Student: The target is UPF0434 protein CMM24_07840: MPDTNDKSFSKPSDKASNSEQSVVDPKLLDILVCPLSKTPLVYDKKANELISKSAGLAFPIRNGVPILLVDEARQLDEFK
The starting antibody Fv is: VH: QVQLQESGPGLVKPSQTLSLTCSFSGFSLDDDVVWVGWIRQPSGKGLEWLAYINDLDITFYNPSLKSRLTISKDTSKNQVSLKITSVTAADTAVYFCARLVGRVAAYWGQGTLVTVSS VL: DIQMTQSTSSLSASVGDRVTITCRASQRIYKFLAWYQQKPGKAVKLLIYYASKLASGVPSRFSGSGSGTDYTLTISSLQQEDFATYFCQQYLSTSFTFGQGTKLEIK

The two are predicted to dock like this:
């Protein structure tokens, strides 16, 4: 099974091109997957987070860089 | 109300293929974020995950059994199936299907006993 | 694979007791741990997810705690209906694994 996480996030950068909510490259959003569920992530523009409904997690975006680390993620509050 | 029901053969001879079906009510495989999986429990022993399939048809298998397992879904029948090839007595167990929410088995079927015996 | 160990296979207790069941992971699992209750002839019931969050419909006498590799399920005042087998499960990895189970028996 393909695993895209290794290639997308080899080294985080301190620099971002823009600090605004929409700084994440839309092309990157098309290829990002949750490291736990392997499902696509959904961008929550209001919270500026990447949502994995399948894993029950919200991953932060810092300075336009997705942080797909489990220990940095927020547990979603609702159990369905 | 979410309910799951396993259906299986009861008795299977060694070397044959074991086929199981999970039927659901209270949710649809067409619904957003629906995952279904299979767990088994040999008599007097612990629980063992076998396989699960997610809302994008991505499958996950227990690595020690992967060569013998196939999980599939039939959305039109609202069913998920599991096949286990080349069964032995070690495959005798109660088989459960479950709906996963947030990657935990939130809803379980009652289980169906499958015995592998000559 | 991540191994889950429940060091106590059987535990005897009386109604009203405070009971603690433990579970240890072979590596850090970042609270991706669930607890299940199994009774003969009944569907398995999810009790706790994310180490400490109570599943819907589960009595408040059940609680979970832990971090890193060490996790616990606590029943604050044991009731007659709580005699069952309890399993922990990690779900950090895509290869889910269960502890061996702890059977809680009436003393």
């Amino acid at each position: 099974m393909p695993d895209t996480n290794d290639k997308s996030f080899s080294k985080p950068s301190d620099k971002a091109s823009n600090s605004e909510q929409s700084v994440v490259d839309p092309k990157l959003l098309d290829i990002l997957v949750c490291p736990l569920s392997k499902t696509p992530l959904v961008y929550d523009k209001k919270a500026n987070e990447l949502i994995s409904k399948s894993a029950g997690l919200a991953f932060p975006i810092r300075n336009g860089v997705p942080i797909l680390l489990v220990d940095e993620a927020r547990q979603l509050d609702e159990f369905k | 109300q979410v309910q799951l029901q396993e259906s299986g053969p009861g008795l299977v001879k060694p070397s044959q293929t074991l086929s199981l079906t999970c039927s659901f009510s209270g949710f649809s495989l067409d619904d957003d974020v629906v995952w279904v999986g299979w767990i088994r429990q040999p008599s007097g022993k612990g629980l063992e995950w076998l396989a699960y399939i997610n809302d994008l048809d991505i499958t996950f298998y227990n690595p020690s059994l992967k060569s013998r397992l196939t999980i599939s879904k039939d959305t039109s029948k609202n069913q998920v199936s599991l096949k286990i090839t080349s069964v032995t007595a070690a495959d005798t167990a109660v088989y459960f299907c479950a709906r996963l929410v947030g990657r935990v088995a939130a809803y379980w079927g009652q289980g169906t006993l499958v015995t592998v015996s000559s | 694979d991540i191994q889950m160990t429940q060091s106590t296979s059987s535990l005897s207790a009386s109604v009203g007791d405070r009971v603690t069941i433990t579970c240890r992971a072979s590596q850090r699992i970042y609270k991706f741990l669930a607890w299940y209750q199994q009774k003969p002839g009944k569907a398995v019931k999810l009790l706790i997810y994310y180490a400490s969050k109570l599943a819907s419909g589960v009595p408040s006498r059940f609680s979970g705690s832990g971090s890193g590799t060490d996790y616990t399920l606590t029943i604050s005042s044991l009731q007659q209906e709580d005699f069952a087998t309890y399993f922990c499960q990690q779900y950090l990895s895509t290869s889910f694994t269960f502890g061996q189970g702890t059977k809680l028996e009436i003393k």
Where do they meet?

Tutor: Every structure and effect here is predicted, and none is measured. HC and LC mark the binder's heavy and light chains, each numbered sequentially.

The site is mostly loops. HC CDR-H1 and CDR-H2 face target Ser37 to Pro40, Lys53 and Ser54. CDR-H3 reaches target Leu36 and Ala55, and joins the LC framework around target Phe79. The LC loops cover target Leu57, Val70, Asp71 and Gln75. Each variant is made from, and compared with, the best design so far, called the template.

Student: Is the variant with HC Asp55Gln, Gly102Ser and Arg103Tyr predicted to strengthen or weaken binding?

Tutor: It is predicted to weaken it. In the template, HC Asp55 in CDR-H2 and Gly102 in CDR-H3 only graze the target, while HC Arg103 rests against target Leu36 and Ala55. The variant cannot be placed reliably, so its contacts offer no explanation.

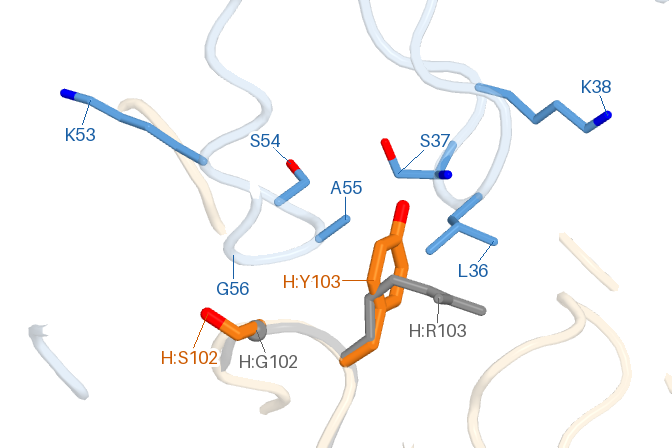
HC Arg103Tyr and Gly102Ser are overlaid on the template's pose near target Leu36, Ser54 and Ala55, with old side chains gray, new ones orange and target residues blue. Each close-up shows one of several predicted models, with close polar atoms joined by dashes; the text goes by what most predictions agree on, which may be fewer bonds.

Student: How does binding shift, if at all, with LC Leu92Met?

Tutor: Predicted binding hardly shifts, and the template stays. Both side chains lie against target Val70 from CDR-L3, so one hydrophobic residue seems to stand in for the other.

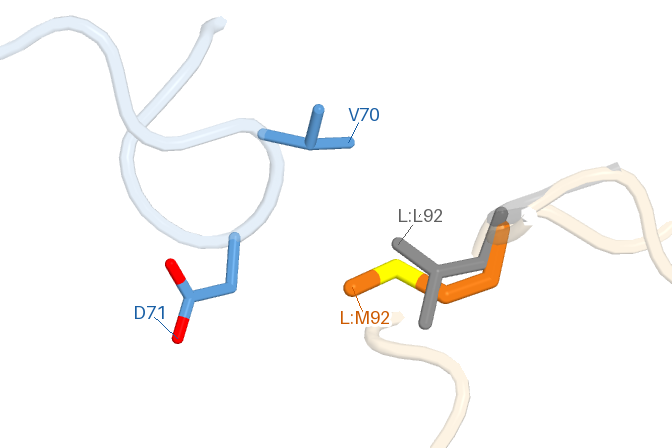
LC Leu92Met is shown near target Val70 and Asp71, with the template overlaid on the variant's pose.

Student: How does HC Trp35Glu affect recognition of the target?

Tutor: Predicted recognition improves, and this becomes the template. In CDR-H1, tryptophan contacts target Ser37 and Ser54 and hydrogen-bonds to the latter. Glutamate, a good acceptor for a hydroxyl, also bonds to Ser54 with less bulk. That may let its neighbours settle: HC Asp32 gains a salt bridge to target Lys53, and HC Arg103 now touches target Ser37 and bonds to the Leu36 backbone.

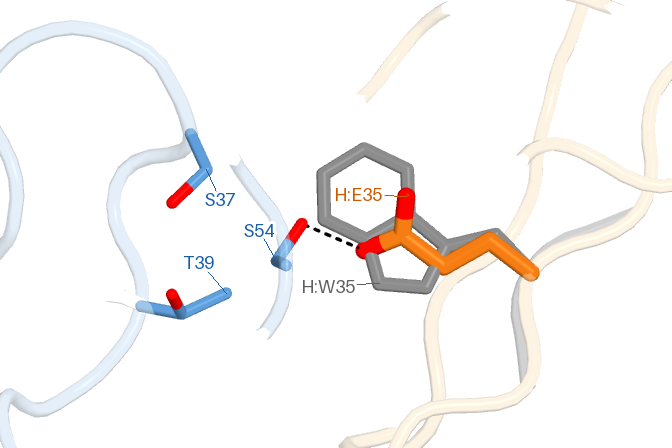
HC Trp35Glu is shown with target Ser37, Thr39 and Ser54.

Student: What is your best estimate for HC Phe60Tyr?

Tutor: It preserves binding, by this prediction, and is not kept. This CDR-H2 ring trades contact with target Lys38 for a hydrogen bond to the target Ser37 backbone, while HC Val33 loses target Ser54. Gain and losses may cancel.

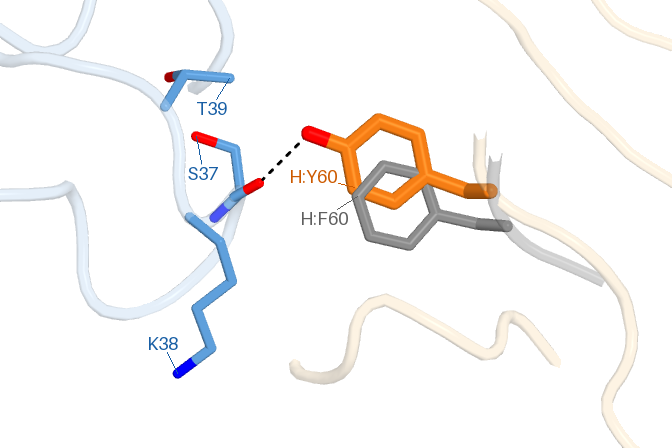
HC Phe60Tyr is shown with target Ser37, Lys38 and Thr39.

Student: Does HC Arg103Tyr with LC Tyr50Thr and Lys53Tyr strengthen or weaken binding?

Tutor: It is predicted to weaken it greatly. In the template, HC Arg103 bonds to the target Leu36 backbone and lies along Ser37 and Ala55, while both CDR-L2 residues touch target Gln75. No dependable pose emerges for the variant. Both variants carrying HC Arg103Tyr fare badly, which casts suspicion on it, but neither isolates it.

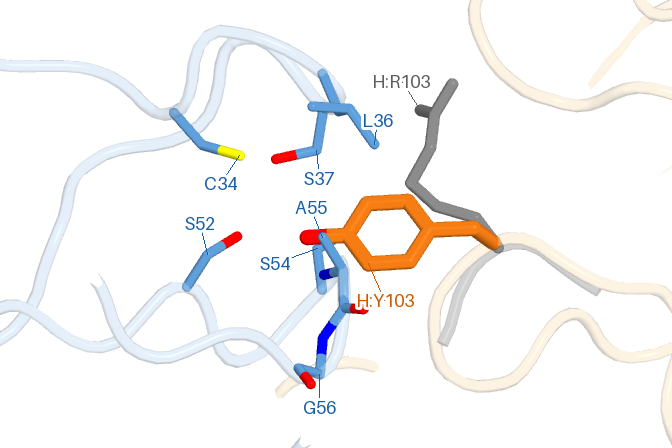
HC Arg103Tyr is overlaid on the template's pose near target Leu36, Ser37, Ser54 and Ala55.

Student: Does binding shift with HC Asp55Tyr?

Tutor: Predicted binding shifts sharply upward, giving a new template. The short aspartate has no lasting contact, whereas tyrosine reaches target Thr39 and Ser54, probably because its broad ring can cover these small polar residues. HC Glu35 also fits against target Ser54, although HC Val33 loses that residue and HC Phe60 loses target Lys38.

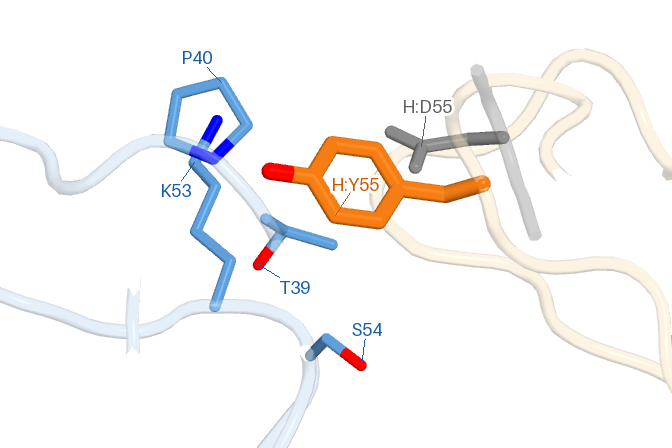
HC Asp55Tyr is shown with target Thr39, Pro40, Lys53 and Ser54.

Student: What does HC Glu35Ala do to recognition?

Tutor: Predicted recognition suffers badly, so glutamate stays. Alanine's methyl group cannot hydrogen-bond to target Ser54. HC Asp32 also loses its salt bridge, and HC Tyr55 comes away from target Thr39 and Ser54. New packing elsewhere does not compensate, suggesting that this position needs a polar partner for the serine as well as modest size.

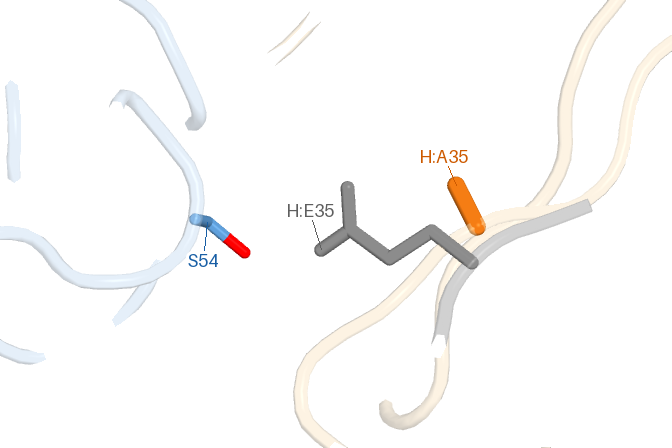
HC Glu35Ala is shown with target Ser54.

Student: What would you estimate for HC Leu56Phe and Gly102Gln with LC Tyr50Phe?

Tutor: Together they strengthen predicted binding, and all three enter the template. Where glycine only skims the surface, HC Gln102 lies against target Ala55, Gly56 and Phe79 and hydrogen-bonds to the Glu78 backbone. HC Phe56 keeps target Thr39 and Pro40, and LC Phe50 keeps target Gln75. HC Asn54 also gains a bond to the target Ser37 backbone and contact with Thr39. Glutamine plausibly fills a gap, but no mutation can be credited alone.

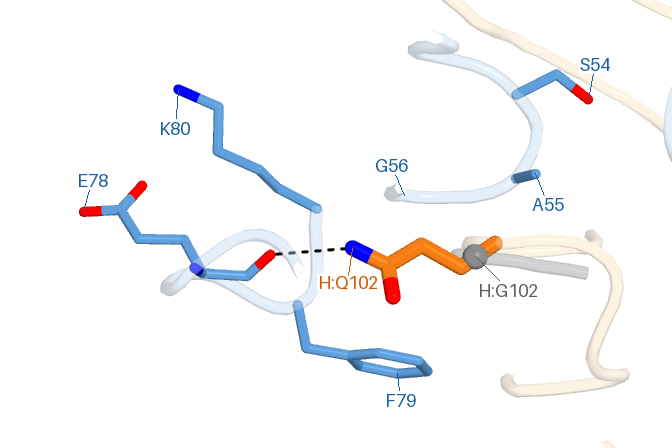
HC Gly102Gln is shown with target Ala55, Gly56, Glu78 and Phe79.

Student: Is HC Gln102Arg expected to strengthen or weaken binding?

Tutor: Neither; predicted binding stays about the same, and glutamine remains. Arginine keeps those contacts and adds hydrogen bonds to target Gln75 and the Gly56 and Leu76 backbones. The cost of confining a flexible, charged side chain may offset them.

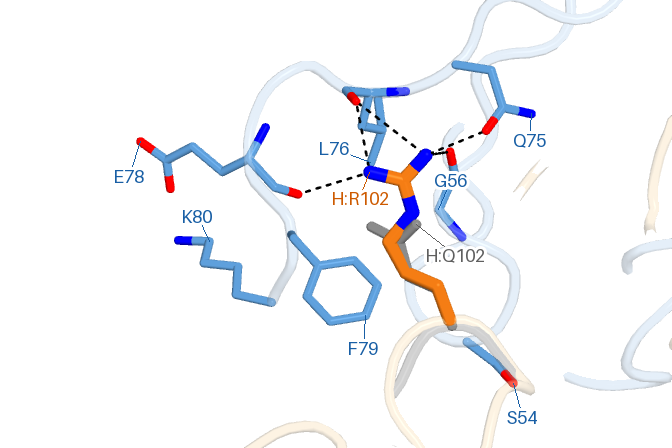
HC Gln102Arg is shown with target Gly56, Gln75, Leu76, Glu78 and Phe79.

Student: Is there any shift with HC Phe56Tyr?

Tutor: Essentially none is predicted, so the template stands. Either ring sits on target Thr39 and Pro40, and the added hydroxyl finds no evident partner.

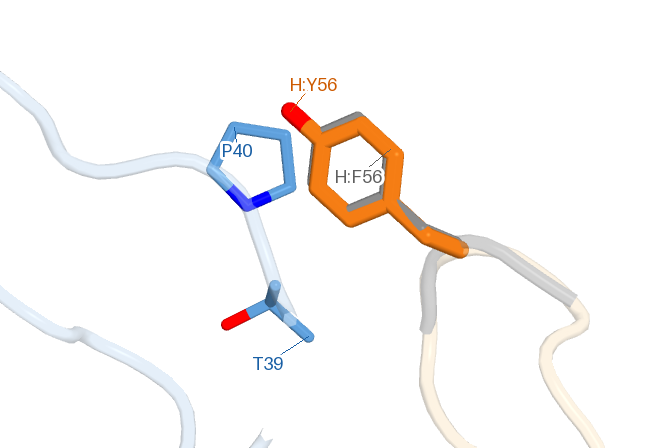
HC Phe56Tyr is shown with target Thr39 and Pro40.

Student: How is recognition affected by HC Tyr55Lys with LC Tyr30Val and Leu92Val?

Tutor: It suffers greatly in the prediction. HC Lys55 fails to hold target Thr39 and Ser54. In CDR-L1, LC Val30 keeps target Asp71 but loses Val70, and the shorter LC Val92 scarcely reaches target Leu36 and Val70. The polar links from HC Asp32, Glu35 and Asn54 also vanish. Both chains lose contacts, so the blame cannot be apportioned.

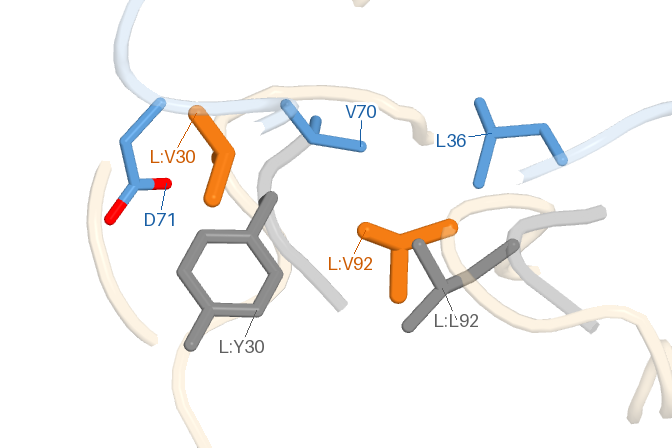
LC Tyr30Val and Leu92Val are shown with target Leu36, Val70 and Asp71.

Student: Would you expect HC Tyr55Arg to strengthen, weaken or preserve binding?

Tutor: It weakens it severely, by this prediction. Arginine does not settle on target Thr39 and Ser54, HC Asn54 loses its contacts, and the HC Asp32 salt bridge breaks. Length apparently cannot replace the ring, and positive charge may be unwelcome near target Lys53.

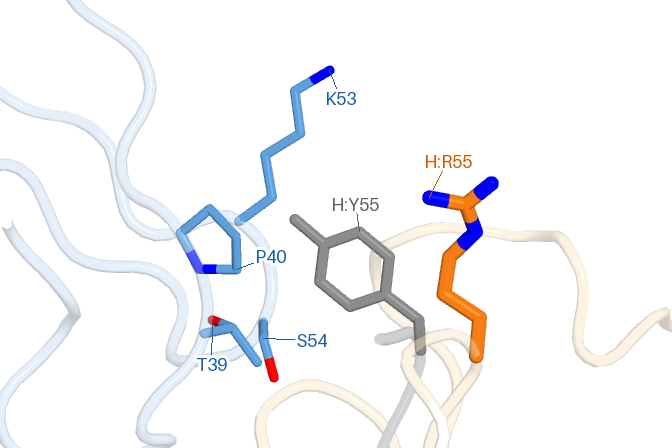
HC Tyr55Arg is shown with target Thr39, Pro40, Lys53 and Ser54.

Student: Does LC Leu92Lys strengthen or weaken binding?

Tutor: Neither; predicted binding is similar, and leucine stays. Leucine rests on target Leu36 and Val70, whereas lysine only brushes them, so this packing seems to contribute little.

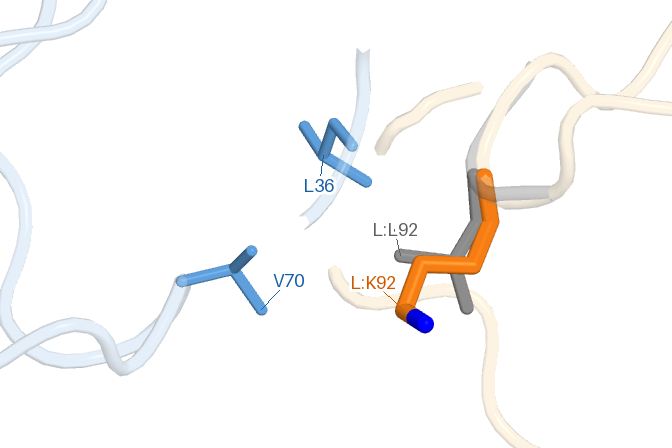
LC Leu92Lys is shown with target Leu36 and Val70.

Student: How does binding shift, if at all, with HC Tyr55Phe and Phe56Tyr plus LC Tyr49Asp?

Tutor: Predicted binding shifts steeply downward. HC Phe55 loses tyrosine's hold on target Thr39 and Ser54, and HC Asn54 disengages too. In the framework, LC Asp49 gives up the aromatic contact with target Phe79, which HC Val101 also loses. HC Tyr56 keeps its contacts and is neutral alone, so the other mutations are likelier causes, though their effects cannot be separated.

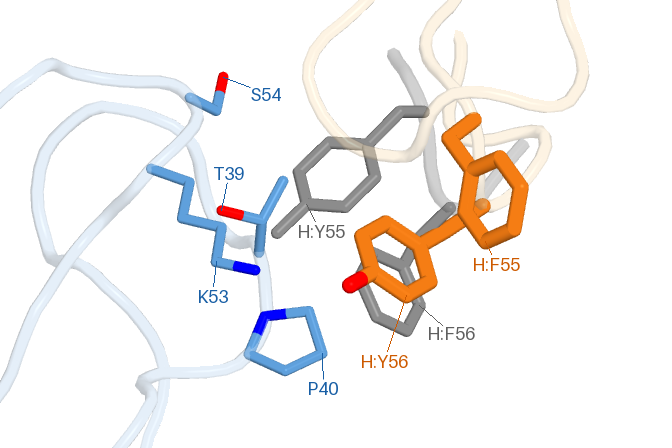
HC Phe56Tyr and Tyr55Phe are shown with target Thr39, Pro40, Lys53 and Ser54.

Student: What is the effect of HC Phe56Arg on recognition?

Tutor: Predicted recognition looks essentially the same, and phenylalanine stays. Arginine still lies against target Thr39 and Pro40, perhaps through its hydrocarbon stem, so a ring seems optional here.

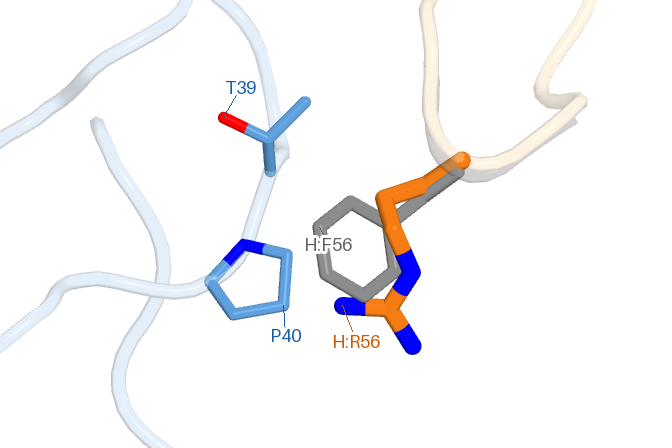
HC Phe56Arg is shown with target Thr39 and Pro40.

Student: What is your estimate for HC Val101Tyr?

Tutor: It weakens predicted binding and is not kept. In CDR-H3, valine fits against target Phe79 and Lys80. Tyrosine merely grazes target Glu78 and Lys80, and HC Gln102 loses its bond to the Glu78 backbone. The ring is probably too large for the space.

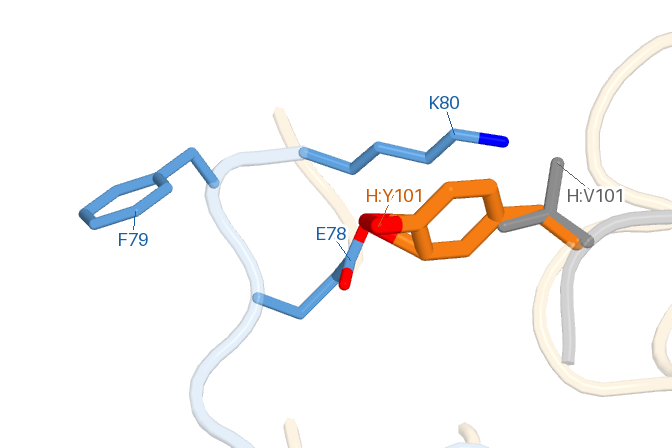
HC Val101Tyr is shown with target Glu78, Phe79 and Lys80.

Student: Which design is best overall?

Tutor: The template carrying HC Trp35Glu, Asp55Tyr, Leu56Phe and Gly102Gln with LC Tyr50Phe. It is predicted to bind far better than the start, with a confidently modelled interface.
Its sequence is: VH: QVQLQESGPGLVKPSQTLSLTCSFSGFSLDDDVVEVGWIRQPSGKGLEWLAYINYFDITFYNPSLKSRLTISKDTSKNQVSLKITSVTAADTAVYFCARLVQRVAAYWGQGTLVTVSS VL: DIQMTQSTSSLSASVGDRVTITCRASQRIYKFLAWYQQKPGKAVKLLIYFASKLASGVPSRFSGSGSGTDYTLTISSLQQEDFATYFCQQYLSTSFTFGQGTKLEIK

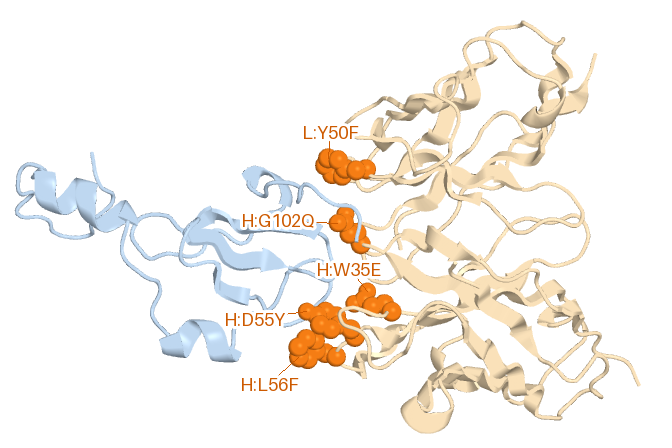
The final complex shows the target in pale blue and the binder in pale orange, with side chains that differ from the start as orange spheres.

Student: What does this target want from a binder?

Tutor: The predictions most clearly favor a hydrogen-bonding glutamate at HC 35 for target Ser54, and a tyrosine at HC 55 across target Thr39 and Ser54. Around target Phe79, they favor compact HC Val101 and accept glutamine or arginine at HC 102. Combined mutations suggest, less firmly, keeping HC Arg103 beside target Leu36, LC Tyr49 on target Phe79 and LC Tyr30 on target Val70.

HC 56 and LC 92 tolerate both hydrophobic and long basic side chains, and HC 60 takes phenylalanine or tyrosine. The predictions argue against alanine at HC 35, charged residues at HC 55 and a bulky ring at HC 101.